Mutating a nanobody against ribosome-binding factor A

The target is ribosome-binding factor A from Candidatus Mycoplasma haemohominis.

Target sequence: MFYESIEAKRHVKKLHNLLLKSFHEDLEDPLFKRITINHLRLNRTKTIATVYLDLGSIKDTKRKNLVLKKINKLNNLFRNSLSSSLDKYRIPFFRFEEDKVFAKGQKVEQLINLDLSNGEGN

Starting nanobody, numbered sequentially along the chain: EVQLQASGGGLVQPGGSLRLSCAASGITVRDYYMSWYRQAPGKQREVVATIIDEDLKPYQDSVEGRFTISRDMAKNTVYLQMNSLKPEDTAVYFCNADGEDPDDPAYWGQGTQVTVSS

The predicted pose of the binder on its target:
Amino acid sequence: MFYESIEAKRHVKKLHNLLLKSFHEDLEDPLFKRITINHLRLNRTKTIATVYLDLGSIKDTKRKNLVLKKINKLNNLFRNSLSSSLDKYRIPFFRFEEDKVFAKGQKVEQLINLDLSNGEGN
Amino acid sequence: EVQLQASGGGLVQPGGSLRLSCAASGITVRDYYMSWYRQAPGKQREVVATIIDEDLKPYQDSVEGRFTISRDMAKNTVYLQMNSLKPEDTAVYFCNADGEDPDDPAYWGQGTQVTVSS
């Protein structure tokens, strides 16, 4: 198994930082300021970023789904916000999901082998 | 062998419409992220639209509201309906299949030329 290239990791790190900044600066609803980004992954062509959110501040599942639906509709807001700062890297489309492994970690005390920490969780 | 065959390009006047088709063989379009890209002369290839799932089909800002990406599972074909075409839409259009896992291969079709000119 090979790790992602250094450039792919830099791309992910930059997307993560810029997207978190956009959450703080570009969204009006205070609820969105309580949402954090646990990690994200790019597909091979770097056109889709799957963004795993910590929605632990939202207890109600119906409310979580509403928030996700709203965030996913804001793709072009995020893409436009990142465009001036993401100089050489492609700006992907975003797929926002709840990080369900994180959300269920309290119920399932599975230990993921630490040697696979480079984004290859179960 | 995987093949993605793009067709439907042509010459059209501003305000016109075209429908691009991408017939796939060797893969099932349901199992991949299916996208349309375009490349204008002297520019880098850029993504135009993607089917991530049934409820998430994002578009590049410049084409949103004018272009519609869709797929027909029975024909294993992806479409790009292009309405209200503008001269800046002139490009070679490419169909792409990309897996969810970054280790999965990506597949590209041959381009089809779209020219919007009076």

All structures and binding effects described here are predicted by computation, not measured in a laboratory.

Q: The binder's CDR3 residue Asp103 hydrogen-bonds through its backbone to the target's Arg44. True or false: the Asp103→Glu variant and the starting design are predicted to bind about equally?

A: True, and the starting design remains the current lead. Glutamate keeps the same bond, probably because a backbone contact depends little on side-chain length.

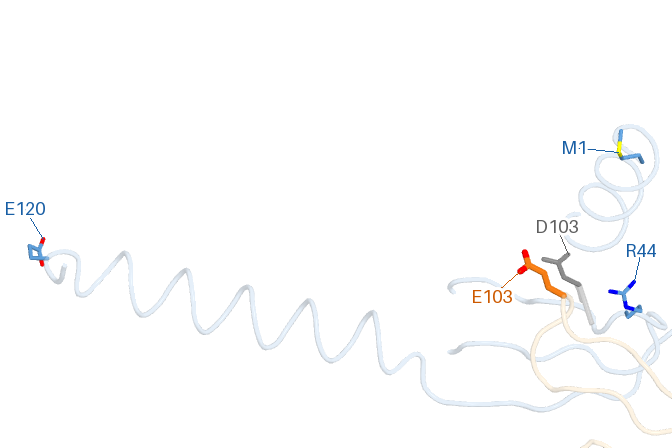
Asp103→Glu with target Met1, Arg44 and Glu120, showing the old side chain in gray, the new one in orange and target residues in blue. Dashes in these pictures mark polar contacts in a single prediction; the text follows the consensus of the predictions, so the two can differ.

Q: Asn96 in CDR3 only grazes the target's Thr45. Is the Asn96→His variant predicted to be a poorer binder than the current lead?

A: Yes, poorer, and it is dropped. No reliable binding pose emerges. The bulkier ring may crowd the base of the loop, though so faint an original contact explains little.

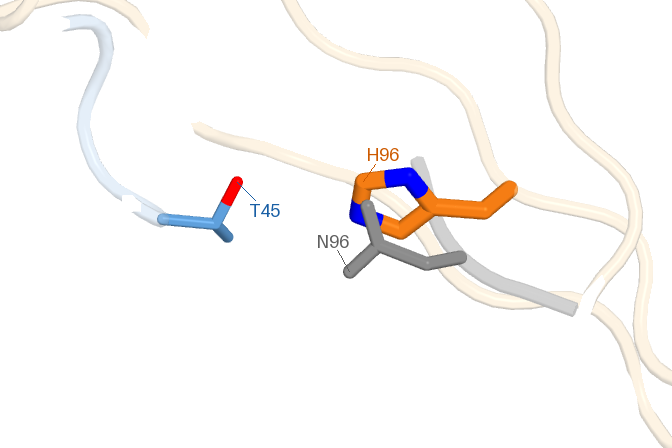
Asn96→His with target Thr45.

Q: In CDR2, the binder's Thr50 rests against target Ile48 and Phe93, and Ile52 against target Ile48 and Arg95. In CDR3, the backbones of Pro102 and Asp103 hydrogen-bond to target Arg44. Do Thr50→Phe, Ile52→Tyr, Pro102→Val and Asp103→Glu together leave predicted affinity intact?

A: No, it drops, and the lead stands. The variant cannot be placed with confidence. Glu103 was harmless alone, so suspicion falls on the others; two aromatic rings may be too much beside target Ile48.

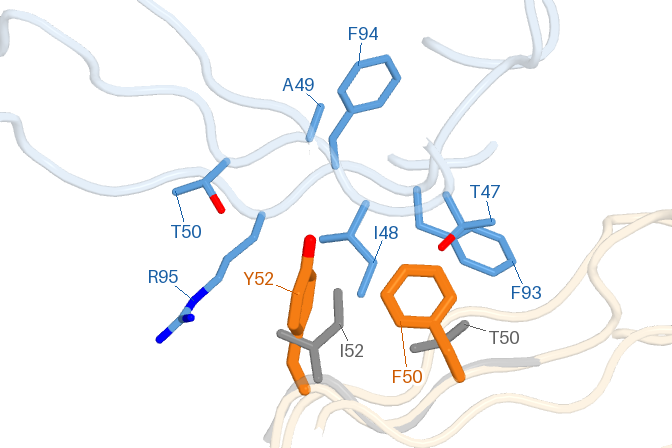
Ile52→Tyr and Thr50→Phe laid onto the earlier pose, with target Ile48, Phe93 and Arg95.

Q: Tyr33 in CDR1 lies against target Ile48 and hydrogen-bonds to target Arg95, while the binder's Asn96 brushes target Thr45. What is the predicted binding consequence of Tyr33→Ile with Asn96→Lys?

A: Decline. The pose is uncertain and neither mutation is kept. Isoleucine lacks tyrosine's ring and hydroxyl, and position 96 has already fared poorly with a larger residue, so either could be responsible.

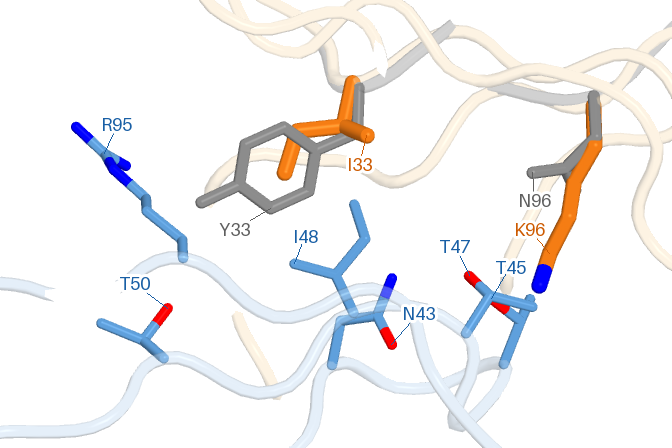
Tyr33→Ile and Asn96→Lys laid onto the earlier pose, with target Thr45, Ile48 and Arg95.

Q: Leu56 in CDR2 packs against target Arg95, while Glu100 in CDR3 has no lasting contact. True or false: a variant with Leu56→Asn and Glu100→Pro matches the current lead in predicted binding?

A: False; it is predicted to bind worse and is set aside. No dependable pose is found. Polar asparagine may be a poor substitute for leucine's nonpolar surface, but the two mutations cannot be separated here.

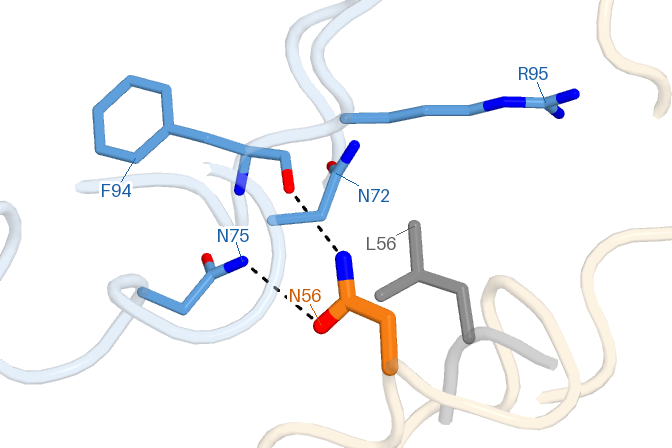
Leu56→Asn with target Asn72, Asn75, Phe94 and Arg95.

Q: In CDR3, Glu100 has no regular partner and Pro102 makes a backbone hydrogen bond to target Arg44. Is a variant with Glu100→Pro and Pro102→Tyr expected to be a poorer binder than the current lead?

A: No, it is predicted to be far better, and it becomes the lead. The pose shifts. Tyr102 keeps the Arg44 bond, packs against the target's Arg44 and helix residues Glu4, Ser5 and Ala8, and hydrogen-bonds to Glu4. The backbones of Pro100 and Tyr102 pair with those of target Asn43 and Leu42, respectively.

Elsewhere, the binder's Asp101 meets target Arg41, Tyr33 loses its bond to target Arg95, and framework Tyr37 leaves target Thr47 to lean on Thr45. Plausibly proline stiffens the loop while tyrosine anchors it against the helix.

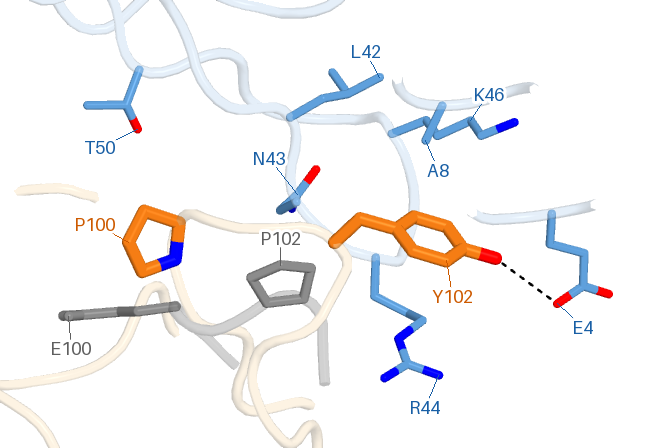
Pro102→Tyr and Glu100→Pro with target Glu4, Ala8, Leu42, Asn43 and Arg44.

Q: Asp98 in CDR3 hydrogen-bonds to target Asn43 and Thr45, and Tyr102 spans the target's helix and Arg44. Do Asp98→Leu and Tyr102→His leave predicted affinity intact?

A: No, it falls sharply, and both are discarded. The variant has no convincing pose. Leucine's side chain cannot hydrogen-bond, and histidine offers a smaller, more polar ring, so both may contribute.

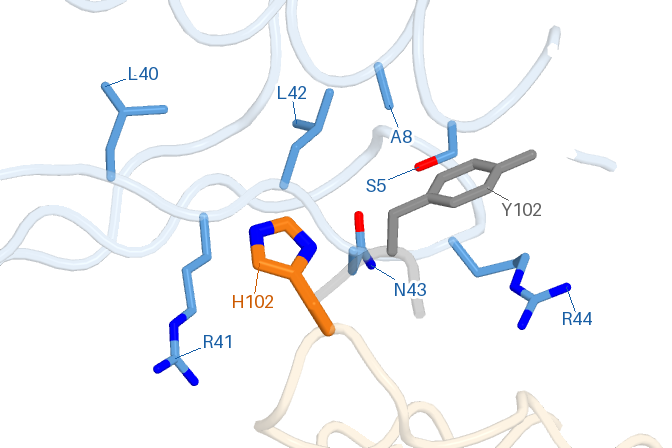
Tyr102→His laid onto the earlier pose, with target Ser5, Ala8, Leu42 and Arg44.

Q: The binder's Tyr102 sits against target Glu4, Ser5, Ala8 and Arg44. What verdict describes the predicted effect of Tyr102→Arg on binding?

A: Decline, and a steep one, so tyrosine stays. No trustworthy pose remains. Arginine could in principle pair with target Glu4, but the site seems to prefer a broad, neutral ring, and target Arg44 may repel another positive charge.

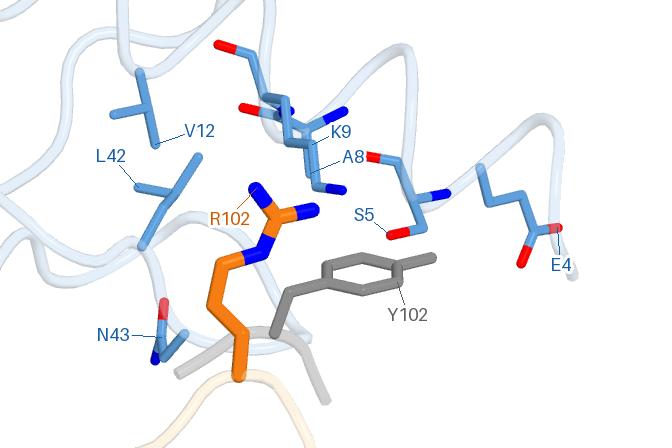
Tyr102→Arg laid onto the earlier pose, with target Glu4, Ser5, Ala8 and Lys9.

Q: The binder's Tyr33 now packs against target Ile48 and Arg95 and hydrogen-bonds to target Thr50, while Pro100 pairs with the backbone of target Asn43. True or false: Tyr33→Phe with Pro100→Leu gives about the same predicted binding as the current lead?

A: False; predicted binding is worse, and the lead is unchanged. Phe33 keeps the packing but has no hydroxyl for target Thr50. Leu100 loses the backbone bond and only skims the target, while framework Val47 comes away from target Thr47. Either missing hydrogen bond could matter.

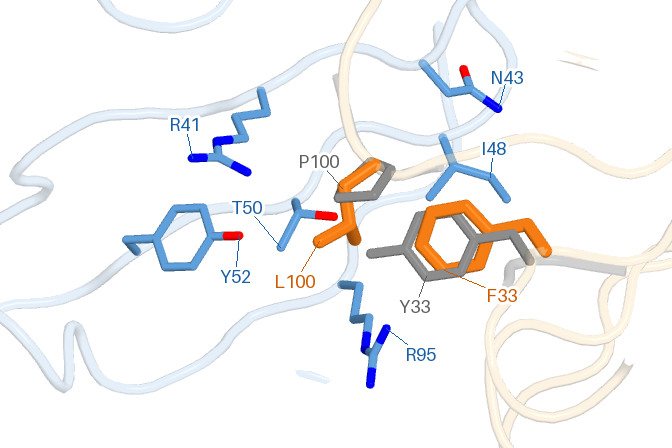
Tyr33→Phe and Pro100→Leu with target Asn43, Ile48, Thr50 and Arg95.

Q: The binder's Asp98 packs against target Asn43 and hydrogen-bonds to it and to Thr45. Is the Asp98→Glu variant a poorer binder in the predictions?

A: No, it is a better one and takes over as the lead. Glu98 keeps both hydrogen bonds, packs against target Thr45 and also bonds to the backbone of target Arg44 and Thr45. The extra methylene probably lets the carboxylate reach further into this loop.

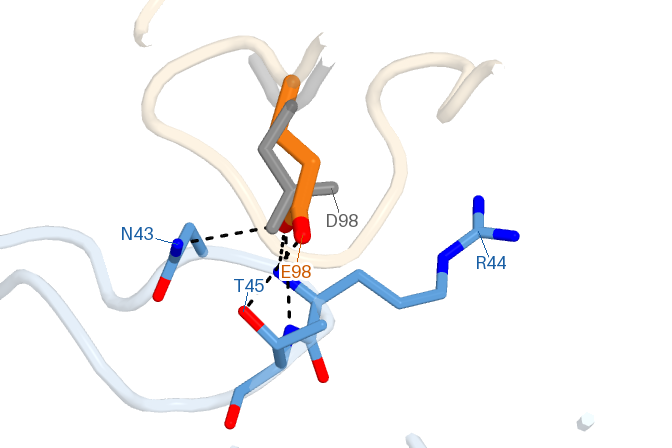
Asp98→Glu with target Asn43, Arg44 and Thr45.

Q: The binder's Glu98 grips the target loop from Asn43 to Thr45, and Tyr102 lies against the target's helix. Does predicted affinity survive Glu98→Asp with Tyr102→Pro?

A: No, it plunges, and the variant, which lacks a credible pose, is dropped. Asp98 served well in the previous lead, so losing tyrosine is probably the larger cost. Pro100 is still present and evidently is not enough by itself.

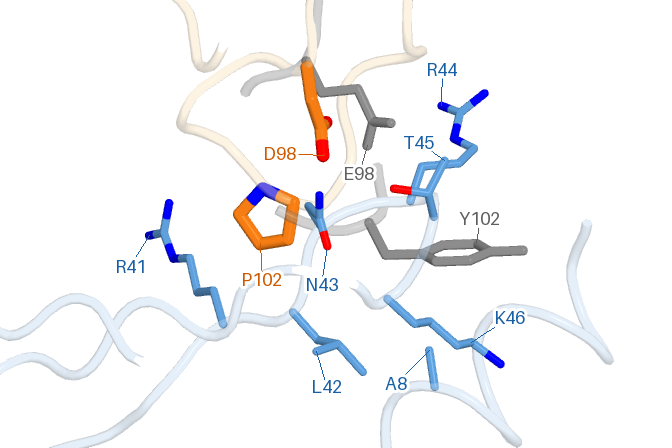
Tyr102→Pro and Glu98→Asp laid onto the earlier pose, with target Ala8, Asn43, Arg44 and Thr45.

Q: In CDR2, Ile52, Leu56 and Pro58 all touch target Phe93, with Ile52 also on target Ile48 and Arg95 and Leu56 on target Asn72. The binder's Tyr102 contacts the target's helix and Arg44. What do Ile52→Gly, Leu56→Arg, Pro58→Thr and Tyr102→Gln do to predicted binding?

A: Decline, by a wide margin; none is kept. The binder shifts position. Arg56 forms a salt bridge with target Glu97 and a hydrogen bond to target Asn65, and Thr58 bonds to target Asn72. But Gly52 and Gln102 hardly reach the target, and Tyr33 leaves target Ile48. The new polar contacts apparently cannot repay the lost packing.

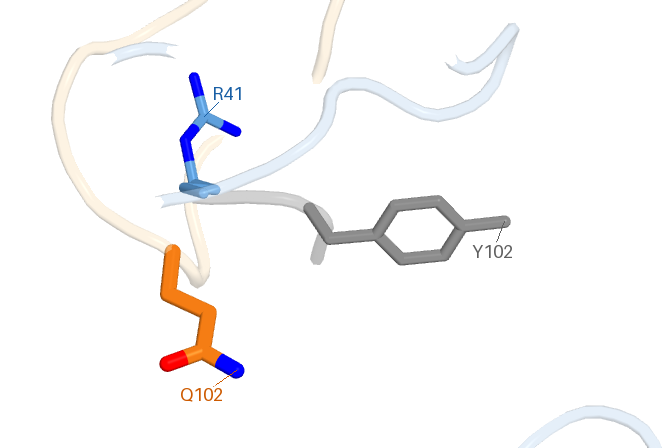
Tyr102→Gln with target Arg41, the old binder laid onto the new pose.

Q: The binder's Pro100 makes a backbone hydrogen bond with target Asn43. True or false: the Pro100→Thr variant and the current lead are predicted to bind about equally?

A: False; the variant comes out worse, so proline stays. Thr100 keeps the bond and Tyr102 picks up target Lys46, but Asp101 loses its salt bridge to target Arg41 and Tyr33 slips off target Arg95. Proline's value may lie in shaping the loop for its neighbors.

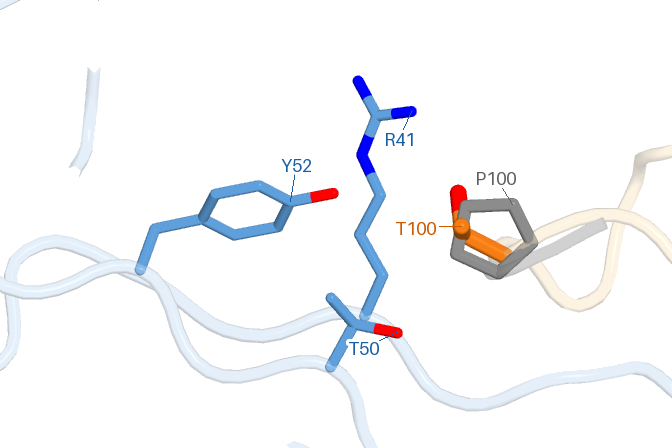
Pro100→Thr with target Arg41, Thr50 and Tyr52.

Q: The binder's Tyr33 contacts target Ile48, Thr50 and Arg95, Leu56 and Pro58 flank target Phe93, and Gly99 in CDR3 just brushes target Asn43. Is a variant with Tyr33→Phe, Leu56→Pro, Pro58→Leu and Gly99→Phe predicted to be a poorer binder?

A: Yes, much poorer, and it is discarded. Its pose is unresolved. Moving a proline could reshape CDR2, and a ring at position 99 could crowd CDR3, but no single cause can be identified.

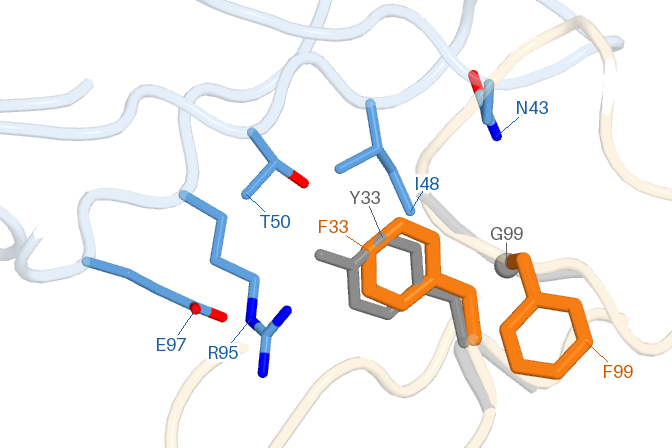
Tyr33→Phe and Gly99→Phe with target Asn43, Ile48, Thr50 and Arg95.

Q: Glu54 in CDR2 has no consistent contact with the target. Does Glu54→Asp leave predicted affinity intact?

A: Yes, it is about the same, and the lead does not change. Asp54 also stays clear of the target, so shortening the side chain while keeping its charge probably alters little.

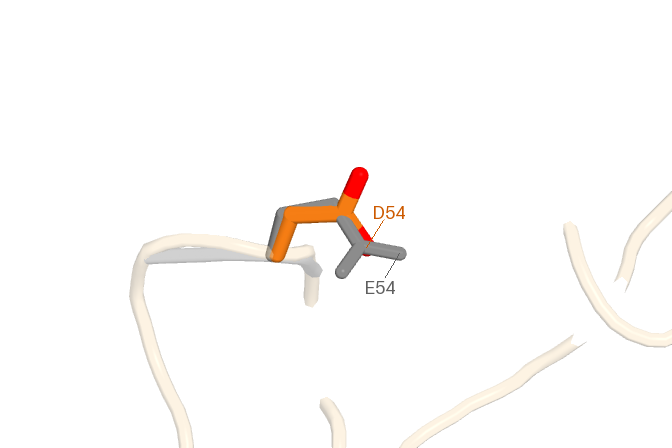
Glu54→Asp, with no target residue close enough to draw.

Q: The binder's Tyr33 covers target Ile48 and Arg95 and hydrogen-bonds to target Thr50. Which verdict sums up the predicted binding consequence of Tyr33→Val?

A: Decline, a large one, so Tyr33 is retained. Val33 reaches only target Ile48. Framework Tyr37 and Val47 lose hold of target Thr45 and Thr47, and the binder's Arg30 comes near the like-charged target Lys100. The large ring seems to help seat the whole binding face.

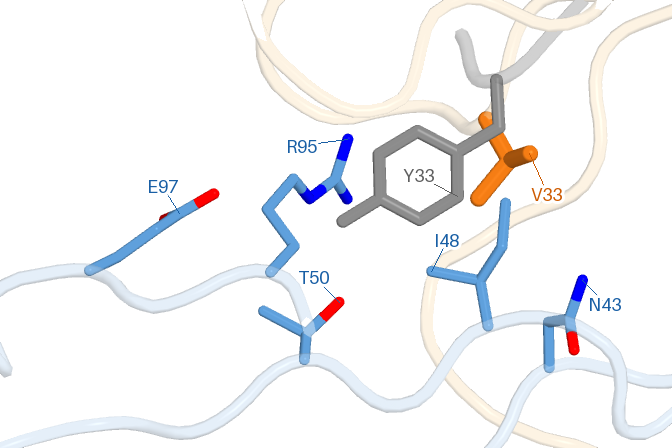
Tyr33→Val with target Ile48, Thr50 and Arg95.

Q: In CDR2, Asp53 forms a salt bridge with target Arg95, while Glu54 and Lys57 have no stable contacts. Gly99 in CDR3 grazes target Asn43. True or false: Asp53→Thr, Glu54→Asp, Lys57→Ile and Gly99→Thr together give about the same predicted binding as the current lead?

A: False; the variant is predicted to bind better and becomes the lead. Thr53 packs against target Arg95 in place of the salt bridge, and Tyr33 regains its hydrogen bond to that arginine. Tyr102 gives up its bond to target Glu4 but adds packing on target Asn43 and Lys46. Asp54 and Ile57 stay off the target, and Thr99 still only grazes it. Asp54 was neutral alone, and the contacts do not reveal which of the others helps.

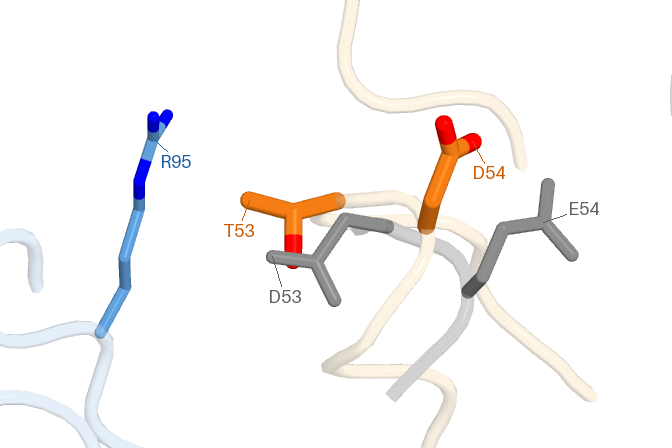
Asp53→Thr and Glu54→Asp with target Arg95.

Q: Which design is best overall?

A: This latest lead, which has a confidently modelled interface and is predicted to bind far better than the start. It carries Asp53→Thr, Glu54→Asp, Lys57→Ile, Asp98→Glu, Gly99→Thr, Glu100→Pro and Pro102→Tyr.

Final sequence: EVQLQASGGGLVQPGGSLRLSCAASGITVRDYYMSWYRQAPGKQREVVATIITDDLIPYQDSVEGRFTISRDMAKNTVYLQMNSLKPEDTAVYFCNAETPDYDDPAYWGQGTQVTVSS

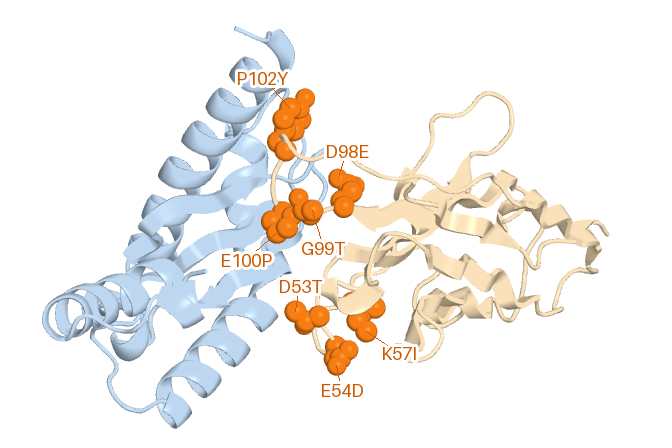
The whole final complex, with the target pale blue, the binder pale orange and side chains that differ from the start as orange spheres.

Q: What does this target want from a binder?

A: The predictions favor a CDR3 fitted along target residues Arg41 to Lys46. That means glutamate at binder position 98 to hydrogen-bond with the loop, proline at 100, probably for shape, aspartate at 101 opposite target Arg41, and tyrosine at 102 to pack between the target's helix and Arg44. Framework Tyr37 and Trp108 support this by resting on target Thr45.

They also favor covering the target's Ile48, Phe93 and Arg95, with tyrosine at binder position 33 and nonpolar Ile52, Leu56 and Pro58, although those CDR2 residues were changed only in combinations. A salt bridge from position 53 appears dispensable, and swapping one acid for the other at 54 or 103 makes little predicted difference.

The predictions argue against replacing Tyr102 or Pro100, shrinking Tyr33, enlarging Asn96, and trading close packing for scattered polar contacts.